Engineer: How does a small protein grip a helical surface where charged side chains, many of them arginines, lie among leucines and prolines? The target is dual-action ribosomal maturation protein DarP, from Gammaproteobacteria: MSSDFDDFEHDEKLGGERPKSKSQLKREMHALQALGEELARLSPEQFKKFELPEALRDAVEEARRINSRGALKRQLQYVGRVMRDVDPAPIREQLDALRGQSRQAAARLHRIERWRDRLLEQGDHVLEELLAAHPDVDRQYLRQLVRNAGKEKQANKPPRSARLLFRYLRELMEEKS

The starting minibinder is: MKELSEEQKKFIESAAGYFTDDPEEEAELFLFRFQAKGILVDYNELLKVVKEEFEIIEKEDKQ

Folding the sequences together gives this model.
């Protein structure tokens, strides 16, 4: 009788004439919980730099201390509820900025890795190229590291010299933060 | 939090100790790489894996 017209389930009306559907509200709550889960996964150094309302910061800090999966799930649901009382836009903006900062940091590490790999593969040619860009390089030390890294790899030993080479190159190329 | 995948663990094992000599800083640098790719990784689980690798490296360095 009051068979209602589920045939009209699709609705392309524009604007906000209607309240959000139950499905929309549920998706928004899951998105808020996922946002809180991202915050809980950050490093301590990343997390401390976030500007968060005190109640949200406290709830996420609690989640970061929990080891029990059941208790953690309940705490993350609570974080999602606290999130409903704050504006999520500034938090999303900070996460987007963090992602950009992480891309920049990863790109810097990748450039250093490429210098290391090129030095290990091509030796003196790459070393002369490096010296042109960084005149303060310890040429003899780098040659020793490259030579030792080759011996370690051939002997299936731990890559001790390759680790030292990366760290030296990183110190040499690191820009002021 | 979710444990790292086997591929993620292998990546860390192949590269651990290359960036710094401090496992917490190393874990953070790995975290940057995962975050740059949009891969959600729990820092504490990542740190646990990195610390395990640093213990291995320390034993090797005493030889």
């Amino acid at each position: 009788m009051s068979s209602d017209f589920d045939d009209f389930e699709h609705d392309e009306k524009l604007g906000g004439e209607r309240p959000k559907s139950k499905s929309q509200l549920k998706r928004e709550m899951h998105a808020l919980q996922a946002l809180g889960e991202e915050l809980a996964r950050l490093s301590p150094e990343q997390f401390k730099k976030f500007e968060l309302p005190e109640a949200l910061r406290d709830a996420v800090e609690e989640a970061r201390r929990i080891n029990s999966r059941g208790a953690l799930k309940r705490q993350l649901q609570y974080v999602g509820r606290v999130m409903r009382d704050v504006d999520p836009a500034p938090i999303r903006e900070q996460l987007d900025a963090l992602r950009g900062q992480s891309r920049q940091a990863a790109a810097r590490l990748h450039r250093i890795e490429r210098w290391r790999d090129r030095l290990l593969e091509q030796g003196d040619h790459v070393l002369e190229e490096l010296l042109a860009a960084h005149p303060d390089v310890d040429r003899q030390y780098l040659r020793q590291l490259v030579r030792n890294a080759g011996k370690e790899k051939q002997a299936n030993k731990p890559p001790r010299s390759a680790r030292l080479l990366f760290r030296y190159l990183r110190e040499l190329m690191e820009e002021k933060s | 939090m979710k444990e790292l995948s086997e591929e993620q663990k292998k990546f860390i094992e192949s590269a651990a100790g290359y960036f710094t000599d401090d496992p917490e800083e190393e874990a953070e640098l790995f975290l940057f790489r995962f975050q740059a790719k949009g891969i959600l990784v729990d820092y504490n689980e990542l740190l646990k894996v990195v610390k395990e690798e640093f213990e291995i490296i320390e034993k090797e360095d005493k030889q």

Analyst: It has to cover nonpolar patches without stranding charges. Every structure and outcome here reflects a prediction model's view of the interface, not a laboratory measurement. Mutations carry forward only when a design outperforms the parent sequence, the best so far.

Engineer: What about tryptophan in place of the binder's Met1, aspartate in place of Gly17 and tyrosine in place of Asp61?

Analyst: Predicted binding is about unchanged. Trp1 keeps methionine's contact with target Leu72 and adds Glu37, Arg41 and Leu76. Asp17 and Tyr61 reach target Pro159 and Pro158, but their binder neighbours lose those prolines, perhaps offsetting the gains.

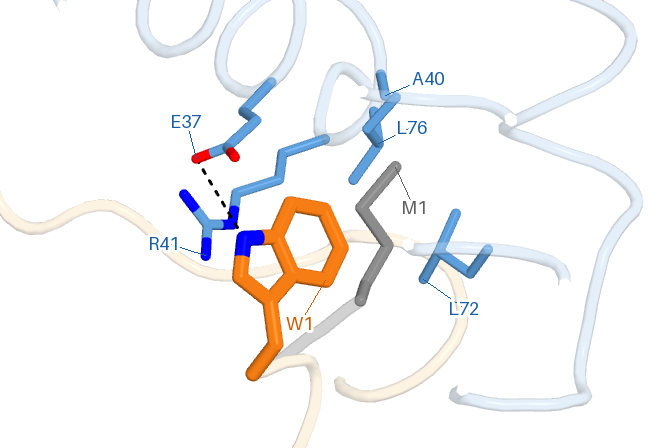
Tryptophan (orange) in place of Met1 (gray), with target Glu37, Arg41 and Leu72 in blue. These views use one predicted model apiece and draw its polar contacts as dashes; a bond that most other predictions lack is treated as absent in the text.

Engineer: And serine in place of Tyr18, with tryptophan in place of Tyr43?

Analyst: This design outperforms in silico and becomes the parent sequence. Ser18 trades tyrosine's packing for a backbone hydrogen bond to target Arg116. Trp43 keeps the backbone bond to target Arg41 and sets a larger ring against Ser43 and Pro44. Either mutation could be responsible.

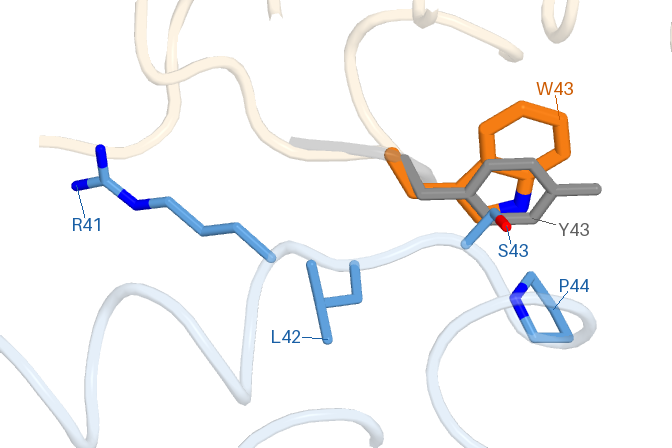
Tryptophan in place of Tyr43, beside target Ser43 and Pro44.

Engineer: Tyrosine in place of Arg33, and phenylalanine in place of Trp43?

Analyst: They are predicted to weaken binding greatly. Phe43 keeps tryptophan's contacts, while Tyr33 rests on target Leu109 and His110 without arginine's salt bridge to Glu113. The lost charge pair is a plausible cause.

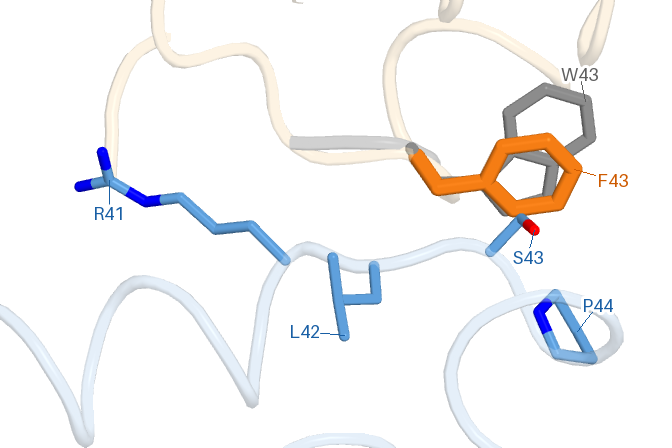
Phenylalanine in place of Trp43, beside target Ser43 and Pro44.

Engineer: How about methionine in place of Arg33, with threonine in place of Ala36?

Analyst: That underperforms badly in silico, with no reliable placement on the target. Methionine cannot form a salt bridge with target Glu113, and branched threonine might crowd target Arg103 where alanine fits, but both explanations are conjecture.

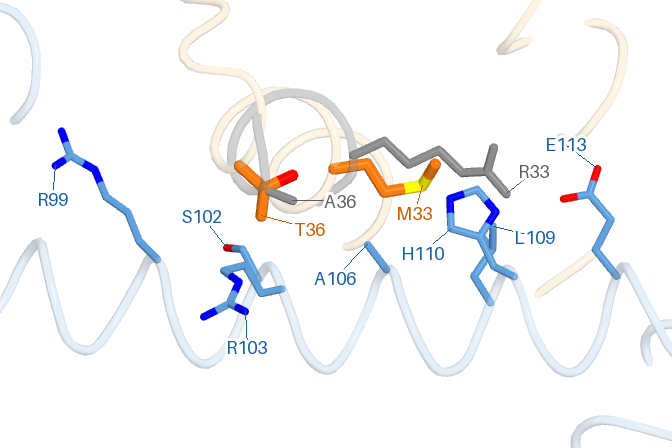
Methionine in place of Arg33 and threonine in place of Ala36, near target Arg103 and Glu113.

Engineer: Methionine in place of Phe19, and alanine in place of Phe32?

Analyst: The pair is predicted to strengthen binding and carries forward. Met19 keeps target Phe166, exchanges Glu113 for Leu109 and adds a backbone bond to Arg170. Position 32 shifts from target Ala105 to Ser102, and the binder's Gly17 and Thr20 gain backbone bonds to target Arg167. Shedding rigid rings may let the backbone settle better.

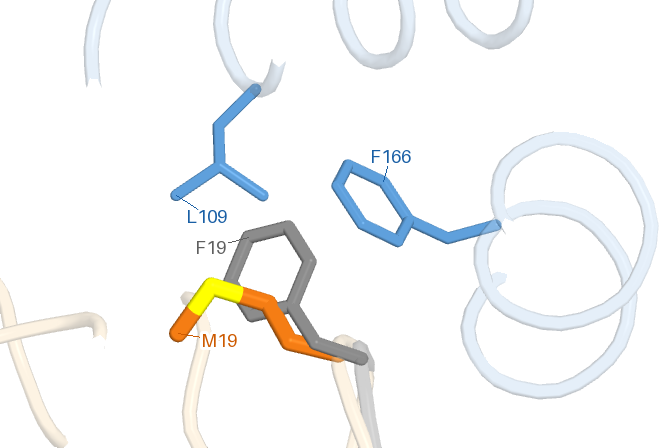
Methionine in place of Phe19, near target Leu109 and Phe166.

Engineer: What comes of valine in place of Ser18 and asparagine in place of Glu28?

Analyst: The design ties in silico. Position 18 swaps packing on target Arg163 and Phe166 for a backbone bond to Arg167. Asn28 loses glutamate's hydrogen bond to target Ser43, so that bond seems dispensable or compensated.

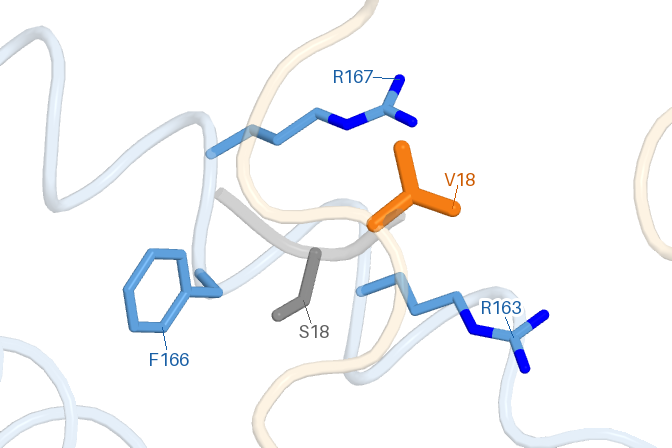
Valine in place of Ser18, near target Arg163, Phe166 and Arg167.

Engineer: Leucine in place of Gln35, glutamate in place of Val41 and asparagine in place of Trp43?

Analyst: Binding is predicted to weaken sharply, and the docking is uncertain. Leucine cannot reproduce glutamine's hydrogen bonds to target Gln46 and Ser102, and asparagine offers target Pro44 less surface. Either could matter; the original Val41 only grazes the target.

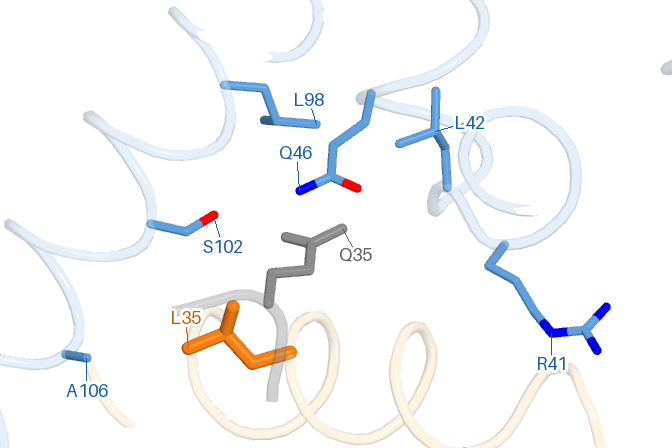
Leucine in place of Gln35, overlaid on the parent's pose near target Gln46 and Ser102.

Engineer: And tyrosine in place of Lys2, with isoleucine in place of Trp43?

Analyst: It underperforms heavily in silico. Tyr2 keeps target Leu72 and adds Leu76 and a hydrogen bond to Arg41, but Ile43 loses target Pro44. Covering that proline may count for more than extra contacts at the binder's tip.

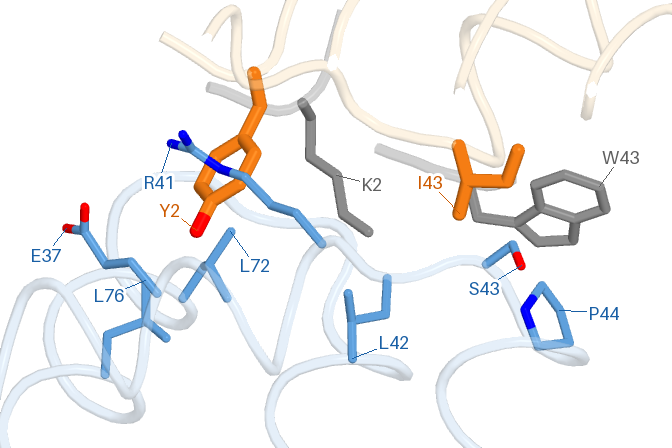
Tyrosine in place of Lys2 and isoleucine in place of Trp43, with target Arg41, Pro44 and Leu72.

Engineer: Tryptophan in place of Gly17, glycine in place of Thr20 and leucine in place of Arg33?

Analyst: Much weaker binding is predicted. Trp17 reaches target Pro158 and Pro159, and position 20's backbone bond moves from target Arg167 to Arg163. Leu33 still touches target Leu109 but forfeits the Glu113 salt bridge, while binder Met19 loses target Phe166 and Arg170. These losses may dominate.

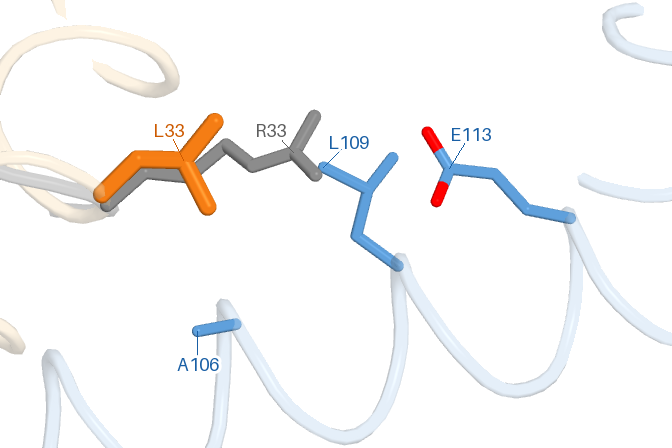
Leucine in place of Arg33, near target Ala106, Leu109 and Glu113.

Engineer: What about isoleucine in place of Lys2 and tyrosine in place of Ser18?

Analyst: Computed binding stays about level. Ile2 adds target Asn67 and Arg69 to Leu72, while Tyr18 keeps target Arg163 and exchanges Phe166 for Pro159 and Ala162. The wider contact brings no evident benefit.

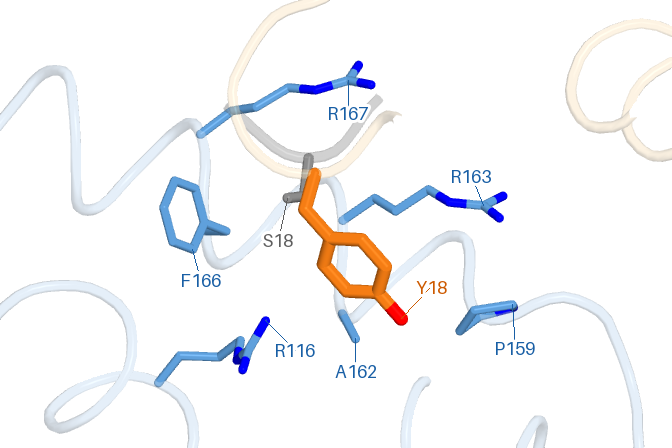
Tyrosine in place of Ser18, near target Pro159, Ala162 and Arg163.

Engineer: Suppose tyrosine in place of Ser18 comes with proline in place of Leu40?

Analyst: That also matches the parent sequence in silico. Tyr18 meets target Pro159 and Arg163. Pro40 keeps target Arg41 but loses Glu38, while binder Trp43 gains a backbone bond to that arginine, possibly compensating.

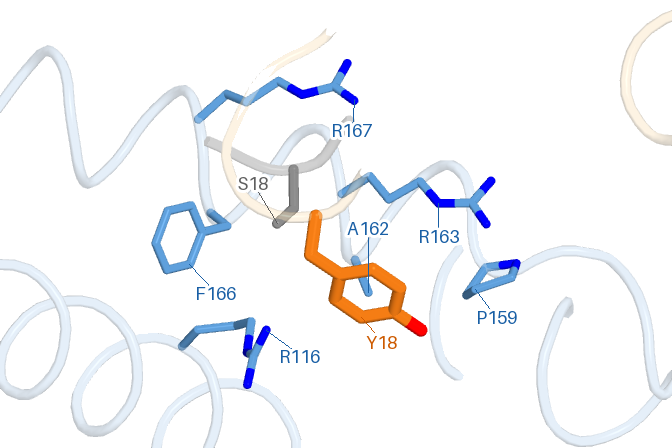
Tyrosine in place of Ser18, with target Pro159, Arg163 and Phe166.

Engineer: Serine in place of Gly17, tyrosine in place of Ser18 and phenylalanine in place of Met19?

Analyst: This design underperforms in silico. Tyr18 lies against target Arg116, Ala162 and Phe166, but Phe19 finds no lasting partner where methionine touches target Leu109 and Phe166. Binder positions 17 and 20 also lose their backbone bonds to target Arg167, suggesting a less well seated loop.

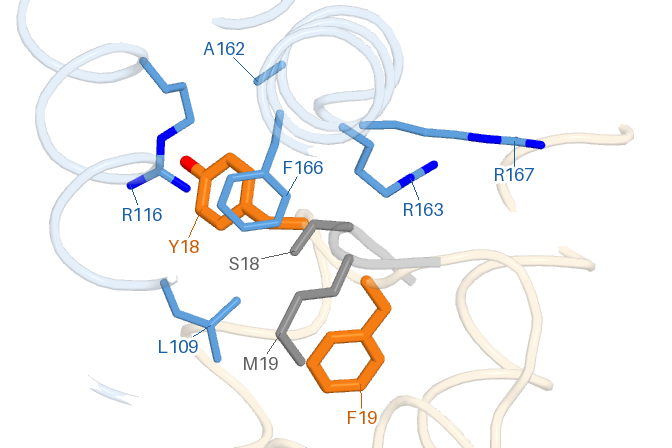
Tyrosine in place of Ser18 and phenylalanine in place of Met19, near target Leu109, Arg116 and Phe166.

Engineer: How do methionine in place of Trp43 and tryptophan in place of Asp61 fare?

Analyst: They are predicted to weaken binding severely. Met43 only brushes target Pro44, which the ring covers, and Trp61 replaces a salt bridge to target Arg160 with packing. Both losses could contribute.

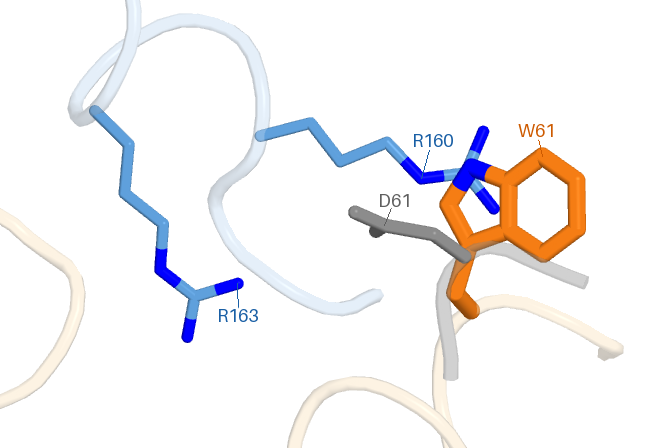
Tryptophan in place of Asp61, near target Arg160 and Arg163.

Engineer: Tyrosine in place of Arg33, with serine in place of Ile57?

Analyst: In silico it underperforms by a wide margin, and no trustworthy arrangement emerges. The mutations remove the charge facing target Glu113 and the nonpolar side chain against target Arg163, perhaps loosening both patches.

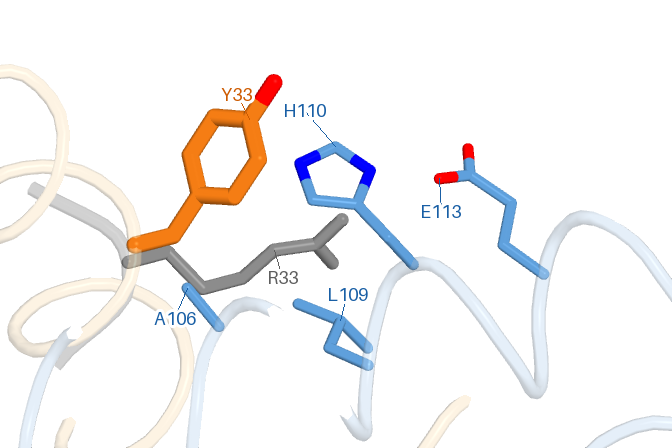
Tyrosine in place of Arg33, near target Leu109, His110 and Glu113.

Engineer: Tyrosine in place of Ser18, aspartate in place of Val41 and phenylalanine in place of Asp42?

Analyst: Predicted binding weakens greatly, with the binder's position unresolved. Tyr18 is tolerated in other designs, which casts suspicion on the loop mutations. Yet Val41 and Asp42 hardly reach target Arg41, so the contacts don't explain it.

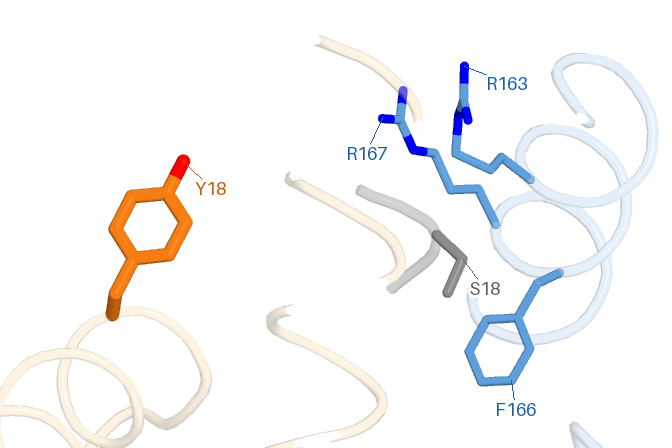
Tyrosine in place of Ser18, overlaid on the parent's pose near target Arg163, Phe166 and Arg167.

Engineer: And glutamate in place of Thr20, histidine in place of Arg33 and tyrosine in place of Asp61?

Analyst: The design underperforms drastically in silico and lacks a dependable pose. Thr20 bonds to target Arg167 through its backbone, which glutamate might also do. Mostly neutral histidine and tyrosine, however, probably cannot sustain the salt bridges to target Glu113 and Arg160.

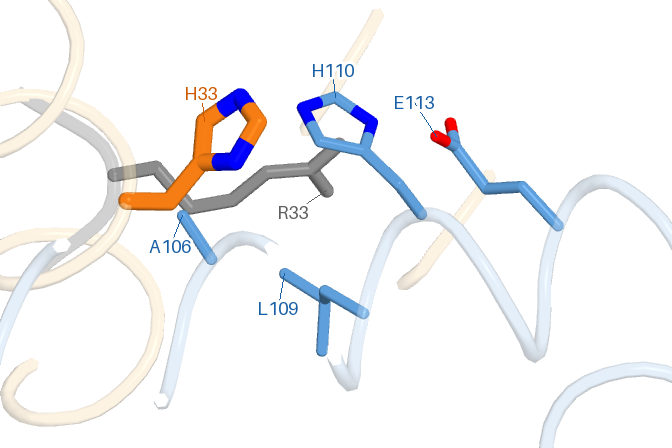
Histidine in place of Arg33, near target Leu109 and Glu113.

Engineer: Tryptophan in place of Gly17, with glutamate in place of both Asp21 and Asp22?

Analyst: This outperforms in silico and becomes the parent sequence. Trp17 exchanges glycine's backbone bond to target Arg167 for packing on Pro158, Pro159 and Arg163. Binder Ser18 gains a hydrogen bond to target Arg116, while Met19 trades its packing for a backbone bond to target Arg163. Aromatic rings suit prolines, but the glutamates, despite scarcely meeting the target, may help by reshaping the loop.

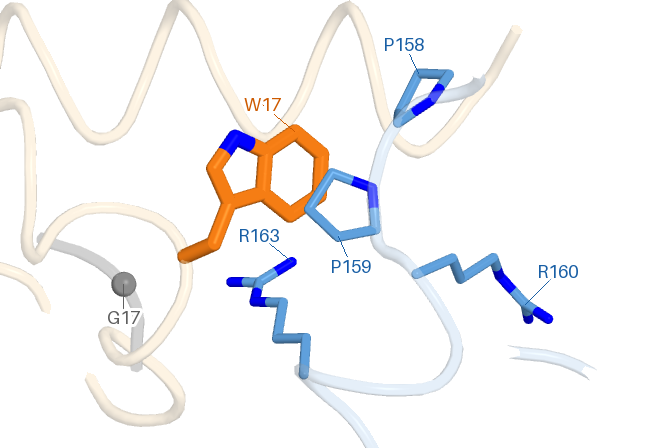
Tryptophan in place of Gly17, beside target Pro158, Pro159 and Arg163.

Engineer: Leucine in place of Trp17, tyrosine in place of Ser18 and serine in place of Glu21?

Analyst: Together they are predicted to weaken binding sharply. Leu17 misses target Pro158, Tyr18 loses the hydrogen bond to target Arg116, and binder Glu58 loses its salt bridge to target Arg163. Ser21's new bond to target Arg170 apparently cannot compensate.

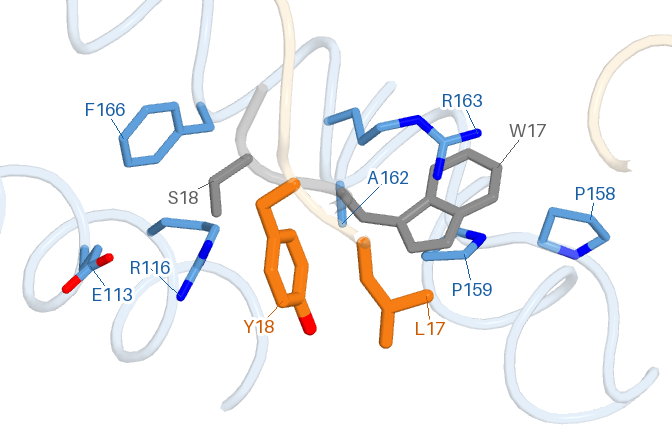
Leucine in place of Trp17 and tyrosine in place of Ser18, near target Arg116, Pro159 and Arg163.

Engineer: Which design is best overall?

Analyst: The one carrying Trp17, Ser18, Met19, Glu21, Glu22, Ala32 and Trp43, which far outperforms the start in silico and has a confidently predicted interface: MKELSEEQKKFIESAAWSMTEEPEEEAELFLARFQAKGILVDWNELLKVVKEEFEIIEKEDKQ

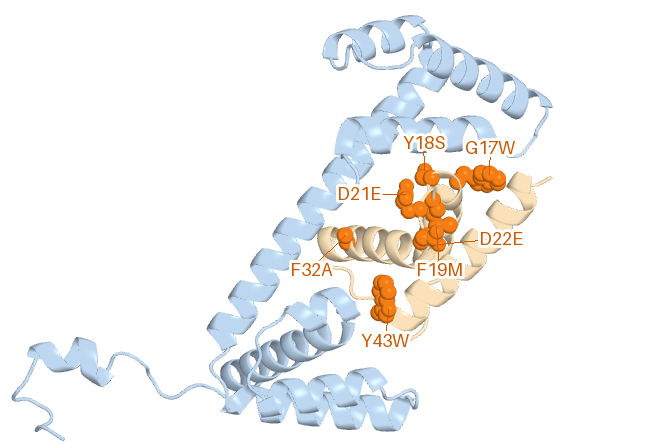
The final complex, with the target pale blue, the binder pale orange and the mutated side chains as orange spheres.

Engineer: What does this target want from a binder?

Analyst: The predictions favor large aromatic rings against its prolines: Trp43 on target Pro44, and Trp17 on target Pro158 and Pro159. They favor positive Arg33 facing target Glu113, polar Gln35 bonding to target Gln46 and Ser102, and acidic Glu26, Glu58 and Asp61 facing target arginines. Small Ser18 and Ala32 and flexible Met19 complete the preferred set.

Since no mutation appears alone, each assignment is an inference. Still, every design that replaces Arg33 or Trp43 fares far worse in silico, so avoid losing that charge or that ring. The predictions also counsel caution with an acidic residue at binder position 41, and show no reward for extra bulk at the binder's amino terminus.